Designing a minibinder against ribosomal protein bS6

The target is bS6, a protein of the small subunit of the bacterial ribosome. The binding site spans a face of its beta sheet and the neighboring loops, with nonpolar side chains in the middle and charged ones around the rim.

Target sequence: MFDDIPCAIIPESFKSTIVFREDTSIAVKEKQTKAVTELLASRVEPVRNYELVIIFRPELTKEKVDAGVEHVTKTVKERGGNITSVEPWGKRKLAYPIKHQAEGIYNLIKFTAGSQVTKKLNADLRISEDVLRHLIVKIED

Starting binder, a helical protein of 77 residues: DNVAEAMFRRGKEEGVSMEEFQERMAAYIRRELGKPDDIAMLYAALGWSYYQRGEYRKARQVLRQLRNYLDEKKRAQ

Computed backbone of the complex, before any changes:
Amino acid sequence: MFDDIPCAIIPESFKSTIVFREDTSIAVKEKQTKAVTELLASRVEPVRNYELVIIFRPELTKEKVDAGVEHVTKTVKERGGNITSVEPWGKRKLAYPIKHQAEGIYNLIKFTAGSQVTKKLNADLRISEDVLRHLIVKIED
Amino acid sequence: DNVAEAMFRRGKEEGVSMEEFQERMAAYIRRELGKPDDIAMLYAALGWSYYQRGEYRKARQVLRQLRNYLDEKKRAQ
């Protein structure tokens, strides 16, 4: 069987070497991988319902607003969350100026995720030059 | 916060616009804190959105978070 294929053509001396290394190296690798997997599973955060309100700068183009919303939705999806809805509220007057702006472009994004995702989103949105203000609220069913 | 929920109820009964509601909530928040607060206004906007749709339990959850936020801000003053 192994004699007919280049990768399967492993001389008996290679097979012995591979098997010998498997007795030690593979067993250690399997235990380490299993332990890491169990550790990661035990640290999985509960999934909860969140709502994110974002106020974008009023001068942003539709393309820039859409890119900002997409950044949020990709961040959620890539980290095991799900998007429930994206609700554009449009450009609205602010009751108070924020960073000297009297208007802002509102978006509401509803999603489910672990708290590690909301921490990432808060950090990203806090430093974004396109975002005047944001707020993430937990909603329980 | 009974006051904020009563404002939501009256606003819905009167059919006020989002702009009119925002003005009322801005005045309420200024009375509570002595100054404007845009985070409190975001809580108010979200709670109003739920209240207008008849999702009263979720609106009340947001109102409790607004009340907690206002209380924390008052203590920091």

The binder's third helix lies across the sheet, over the target's Val53, Leu135 and Val137. Its second helix meets the target loop carrying Tyr96, and its fourth follows the target's tail, Lys138 to Asp141. All structures here are computed rather than measured, so every effect on binding is a prediction. Each variant is made from, and compared with, the best design so far, called the parent sequence.

With leucine 46 changed to aspartate, predicted binding is far weaker than for the parent sequence. The binder's Leu46, on the third helix, rests against the target's Glu51, Val53, Leu108 and Val137. The variant cannot be placed reliably, probably because aspartate would bury a negative charge in a greasy patch, beside another acid.

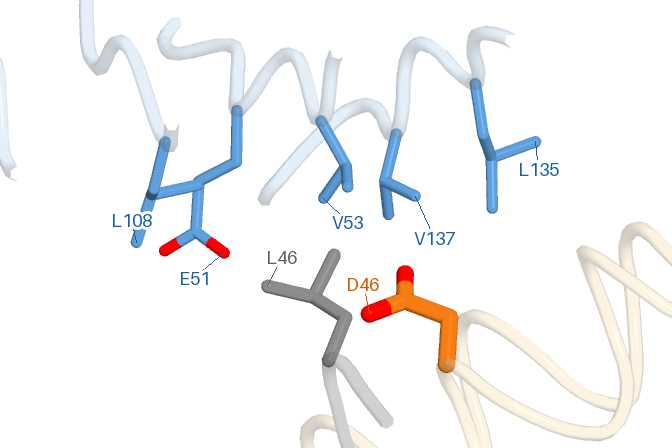
Leucine 46 to aspartate, with the old side chain in gray, the new one in orange, and target residues including Glu51, Val53 and Leu108 in blue. Each close-up shows one of several predicted models, with close polar atoms joined by dashes; the text follows the consensus of the predictions, so the two can differ.

The binder bearing methionine 41 to tyrosine, leucine 46 to methionine and glutamine 65 to tryptophan is predicted to fall far short of the parent sequence. Beyond altering Leu46, it replaces Met41, which touches the target's Ala95 and Tyr96, and Gln65, which hydrogen bonds to the backbone of the target's Lys138. No dependable arrangement emerges, and no single mutation can be blamed.

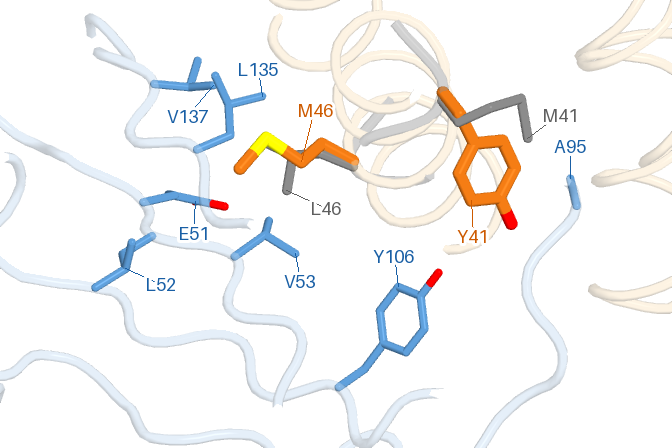
Leucine 46 to methionine and methionine 41 to tyrosine, overlaid on the parent's pose near the target's Val53, Ala95 and Val137.

Next is methionine 18 to phenylalanine, and the computed verdict is neutral. On the binder's second helix, Met18 only grazes the target's Arg92, whereas the ring meets Trp89, Arg92 and Tyr106. Contacts with the target's Ala95 and Asp141 are lost elsewhere, which may offset the added surface.

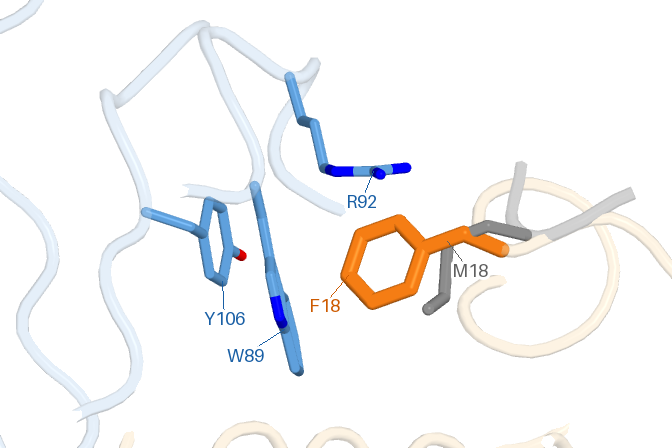
Methionine 18 to phenylalanine, beside the target's Trp89, Arg92 and Tyr106.

Our model suggests that glutamate 19 to tyrosine with glutamine 22 to valine greatly hinders recognition of the target. Binder position 19 makes no lasting contact either way. Gln22 brushes the target's Lys93, Ala95 and Tyr106, and valine brushes only Ala95. The binder shifts and its Ile39 leaves the target's Arg133, but these small changes hardly explain so large a loss.

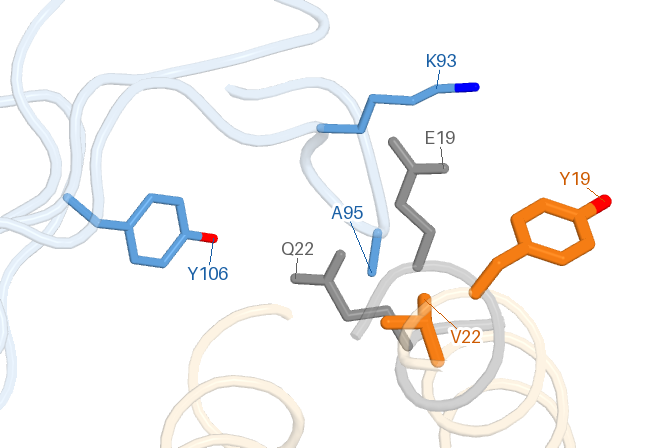
Glutamine 22 to valine and glutamate 19 to tyrosine, with the target's Lys93, Ala95 and Tyr106.

With methionine 41 to phenylalanine and leucine 46 to valine in place, modeled binding is weaker than for the parent sequence. Phe41 keeps the target's Ala95 but loses Tyr96, and the shorter Val46 no longer reaches the target's Leu108. Either could matter, and new contacts elsewhere apparently do not compensate.

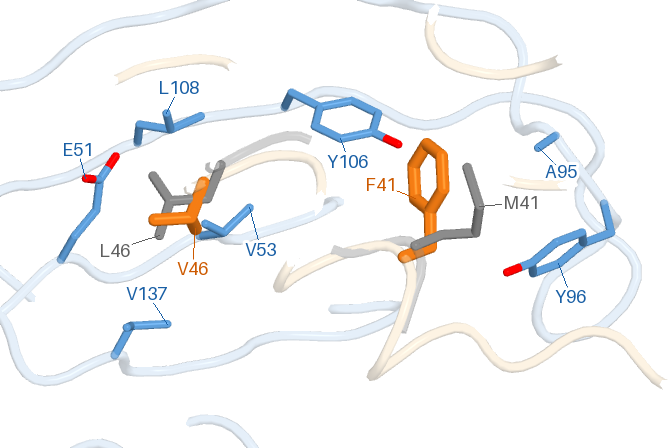
Leucine 46 to valine and methionine 41 to phenylalanine, with the target's Val53, Ala95, Tyr96 and Leu108.

The binder bearing proline 36 to leucine, methionine 41 to valine and leucine 46 to valine is expected to underperform the parent sequence. Leu36, in a binder loop, touches the target's Tyr96 as proline does. Val41 loses that tyrosine, while Val46 loses the target's Glu51 and Leu108. Valine may be too short at position 46, though it is never tested alone.

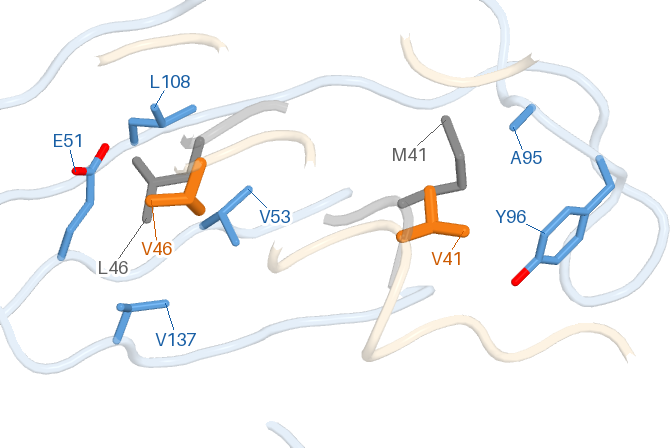
Leucine 46 to valine and methionine 41 to valine, with the target's Glu51, Tyr96 and Leu108.

For leucine 42 to proline, the computed verdict is a large loss. The binder's Leu42 nestles among the target's Ile55, Arg133, His134 and Leu135, and the variant finds no convincing position on the target. Proline lacks the backbone hydrogen that a helix uses for bonding, so it likely distorts the third helix.

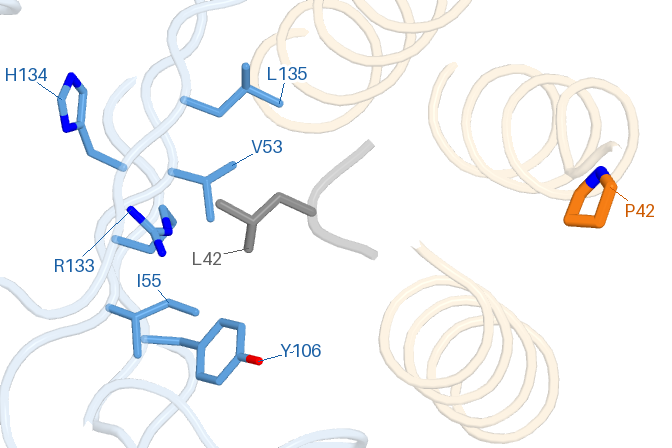
Leucine 42 to proline, overlaid on the parent's pose near the target's Ile55, Arg133, His134 and Leu135.

Our model suggests that isoleucine 39 to valine with tyrosine 43 to isoleucine strongly impairs recognition. Val39 still meets the target's Arg133, but Ile43 reaches only the target's Leu135, where tyrosine also covers Val137. The binder's Asp38 fits less closely against that arginine too. Losing the broad ring is a plausible cause, though the mutations are not separated.

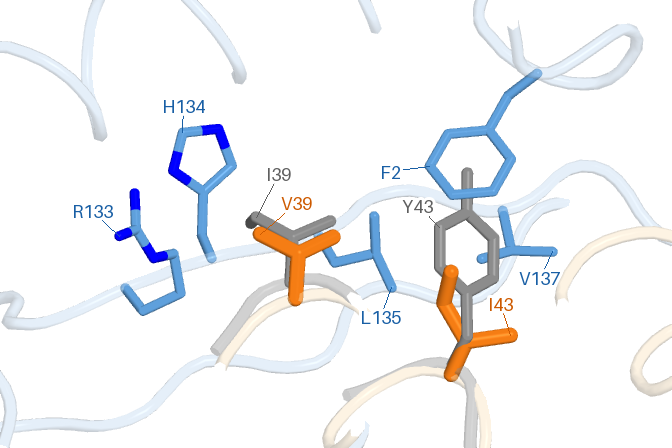
Tyrosine 43 to isoleucine and isoleucine 39 to valine, with the target's Arg133, Leu135 and Val137.

With aspartate 38 to asparagine and tyrosine 43 to valine in place, predicted binding is far weaker than for the parent sequence. The binder's Asp38 forms a salt bridge with the target's Arg133, which neutral asparagine cannot reproduce, and valine offers much less surface than tyrosine. Both may contribute, but the modeled complex is too uncertain to show new contacts.

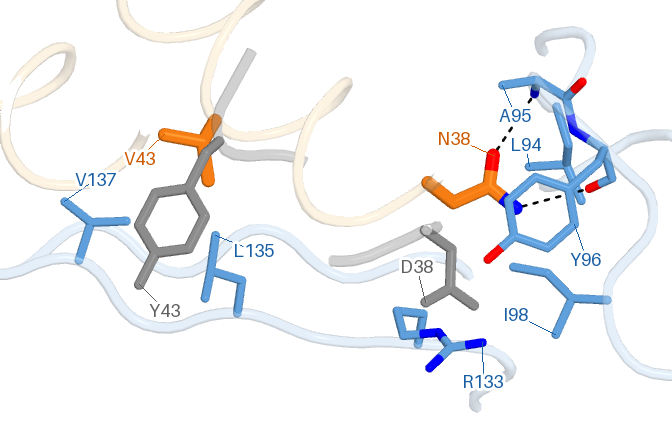
Aspartate 38 to asparagine and tyrosine 43 to valine, with the target's Ile98, Arg133, Leu135 and Val137.

The binder bearing leucine 42 to valine and arginine 57 to tyrosine is predicted to outperform the parent sequence. Val42 keeps the target's Leu135 and trades Ile55, Arg133 and His134 for Val53. On the fourth helix, Tyr57 still leans on the target's Asp141 but lacks arginine's hydrogen bonds to the tail's backbone. The binder shifts, bringing its Gln61 against the target's Ile139. The contacts do not clearly explain the gain. This variant becomes the parent sequence.

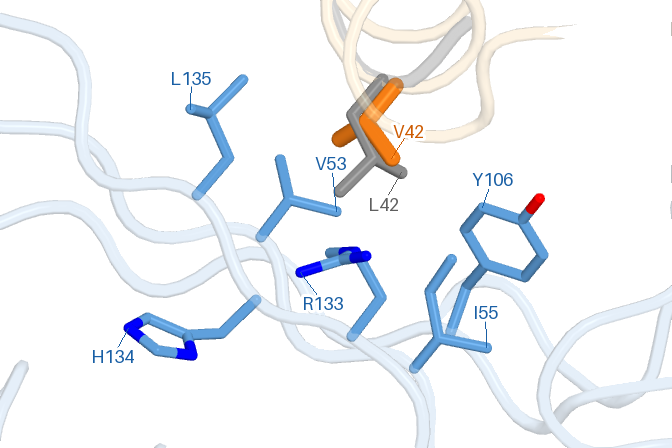
Leucine 42 to valine, with the target's Val53, Ile55 and Leu135.

For tyrosine 57 back to arginine, the computed verdict is neutral. The binder moves again, and arginine only skims the target's Asp141 without recovering its hydrogen bonds. Tyrosine therefore seems unnecessary for the preceding gain, although it stays in the parent sequence.

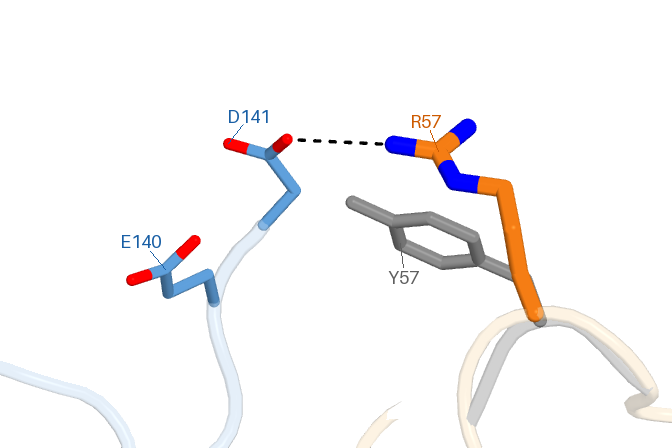
Tyrosine 57 to arginine, beside the target's Glu140 and Asp141.

Our model suggests that methionine 18 to phenylalanine, made in the current parent sequence, enhances recognition. The ring again replaces a glancing contact with a fit against the target's Trp89, Arg92 and Tyr106. This time the binder resettles, its Glu23 meets the target's Ala95, and nothing is lost elsewhere, which may be why the same mutation now helps. Phe18 is carried forward.

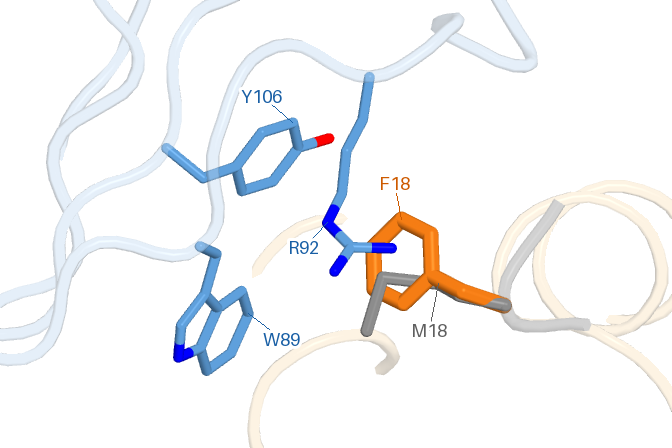
Methionine 18 to phenylalanine, with the target's Trp89, Arg92 and Tyr106.

With valine 42 changed back to leucine, predicted binding is about the same as for the parent sequence. Leucine keeps the target's Val53 and Leu135 and adds Ile55, Arg133 and His134. More contacts need not mean a better design, and Val42 stays.

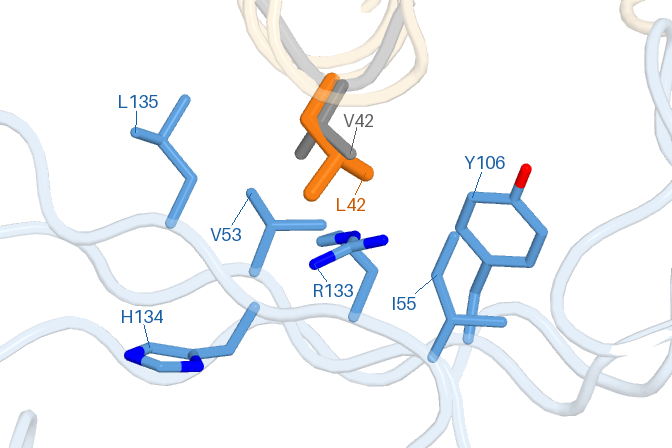
Valine 42 to leucine, with the target's Val53, Ile55, Arg133, His134 and Leu135.

The binder bearing phenylalanine 21 to methionine, valine 42 to leucine and tyrosine 50 to histidine outperforms the parent sequence in the prediction. Leu42 regains its wider contacts, while His50 keeps tyrosine's hydrogen bond to the target's Glu51 but presses less against it. Binder position 21 has no consistent contact before or after. Since leucine alone is neutral, the gain presumably involves the other mutations, though the contacts do not show how. All three are carried forward.

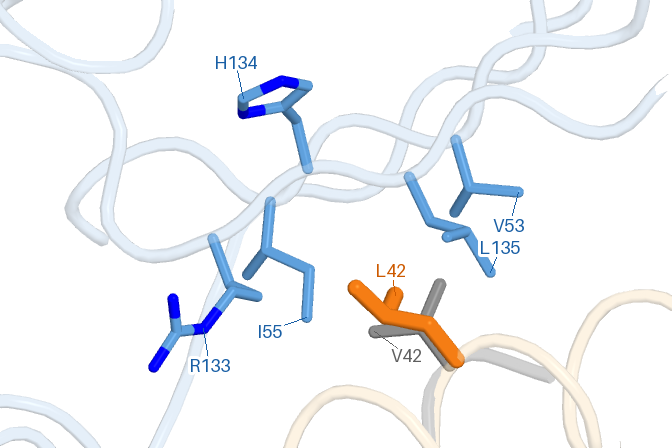
Valine 42 to leucine, among the target's Val53, Ile55, Arg133, His134 and Leu135.

For isoleucine 39 to alanine, histidine 50 to aspartate and lysine 58 to arginine, the computed verdict is neutral. Asp50 forms a salt bridge with the target's Lys110, but replaces the hydrogen bond to Glu51 with a close approach of like charges. Arg58 pairs with that glutamate and stays against the target's Ile139. Ala39 nearly loses the target's Arg133, and the binder's Leu46 parts from the target's Leu108. Gains and losses may cancel, and the parent sequence stands.

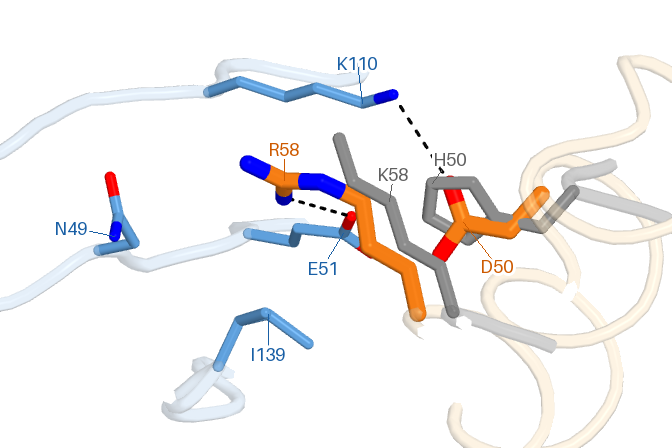
Lysine 58 to arginine and histidine 50 to aspartate, with the target's Glu51, Lys110 and Ile139.

Our model suggests that glutamate 19 to glutamine with alanine 26 to glycine leaves recognition about unchanged. Gln19 settles against the target's Lys93, which glutamate only grazes, while Gly26 gives up most of alanine's contact with the target's Tyr96. The exchange appears even, and neither mutation is kept.

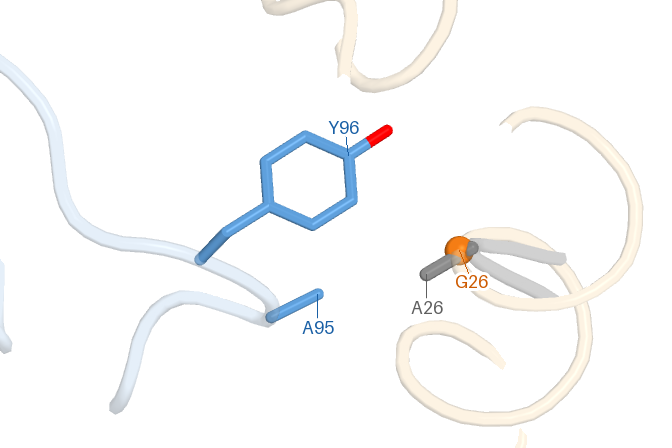
Alanine 26 to glycine, beside the target's Ala95 and Tyr96.

The best design overall carries methionine 18 to phenylalanine, phenylalanine 21 to methionine, tyrosine 50 to histidine and arginine 57 to tyrosine, with position 42 back at leucine. It is predicted to bind far better than the start, and its interface is modeled with confidence.

Final sequence: DNVAEAMFRRGKEEGVSFEEMQERMAAYIRRELGKPDDIAMLYAALGWSHYQRGEYYKARQVLRQLRNYLDEKKRAQ

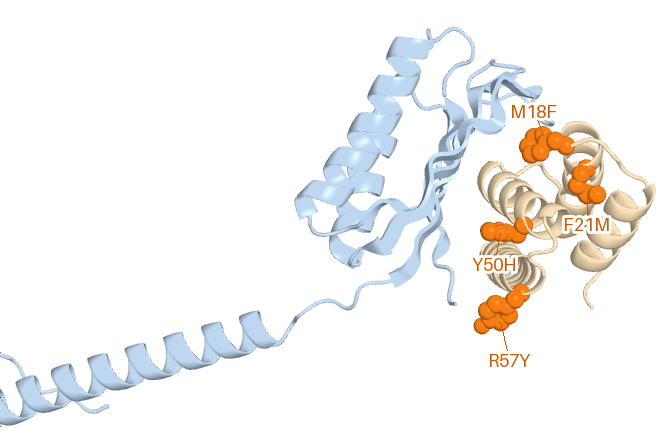
The final complex, with the target in pale blue, the binder in pale orange and side chains that differ from the start as orange spheres.

Against this target, the predictions favor a binder with a nonpolar third-helix face on the sheet: leucine at 46, leucine or valine at 42, and probably a broad ring such as tyrosine at 43. Around that core, the best design keeps Asp38 paired with the target's Arg133, Met41 against the target's Tyr96, and His50 hydrogen bonded to the target's Glu51, while binder glutamines 61 and 65 hold the backbone of the tail. Phenylalanine at 18 can help by covering the patch around the target's Trp89, depending on the rest of the binder, and position 57 accepts tyrosine or arginine.

The predictions argue most directly against aspartate at binder position 46 and proline at 42. They also disfavor the tested combinations that shrink Tyr43, replace Met41 and Leu46 together, or pair tyrosine at 19 with valine at 22.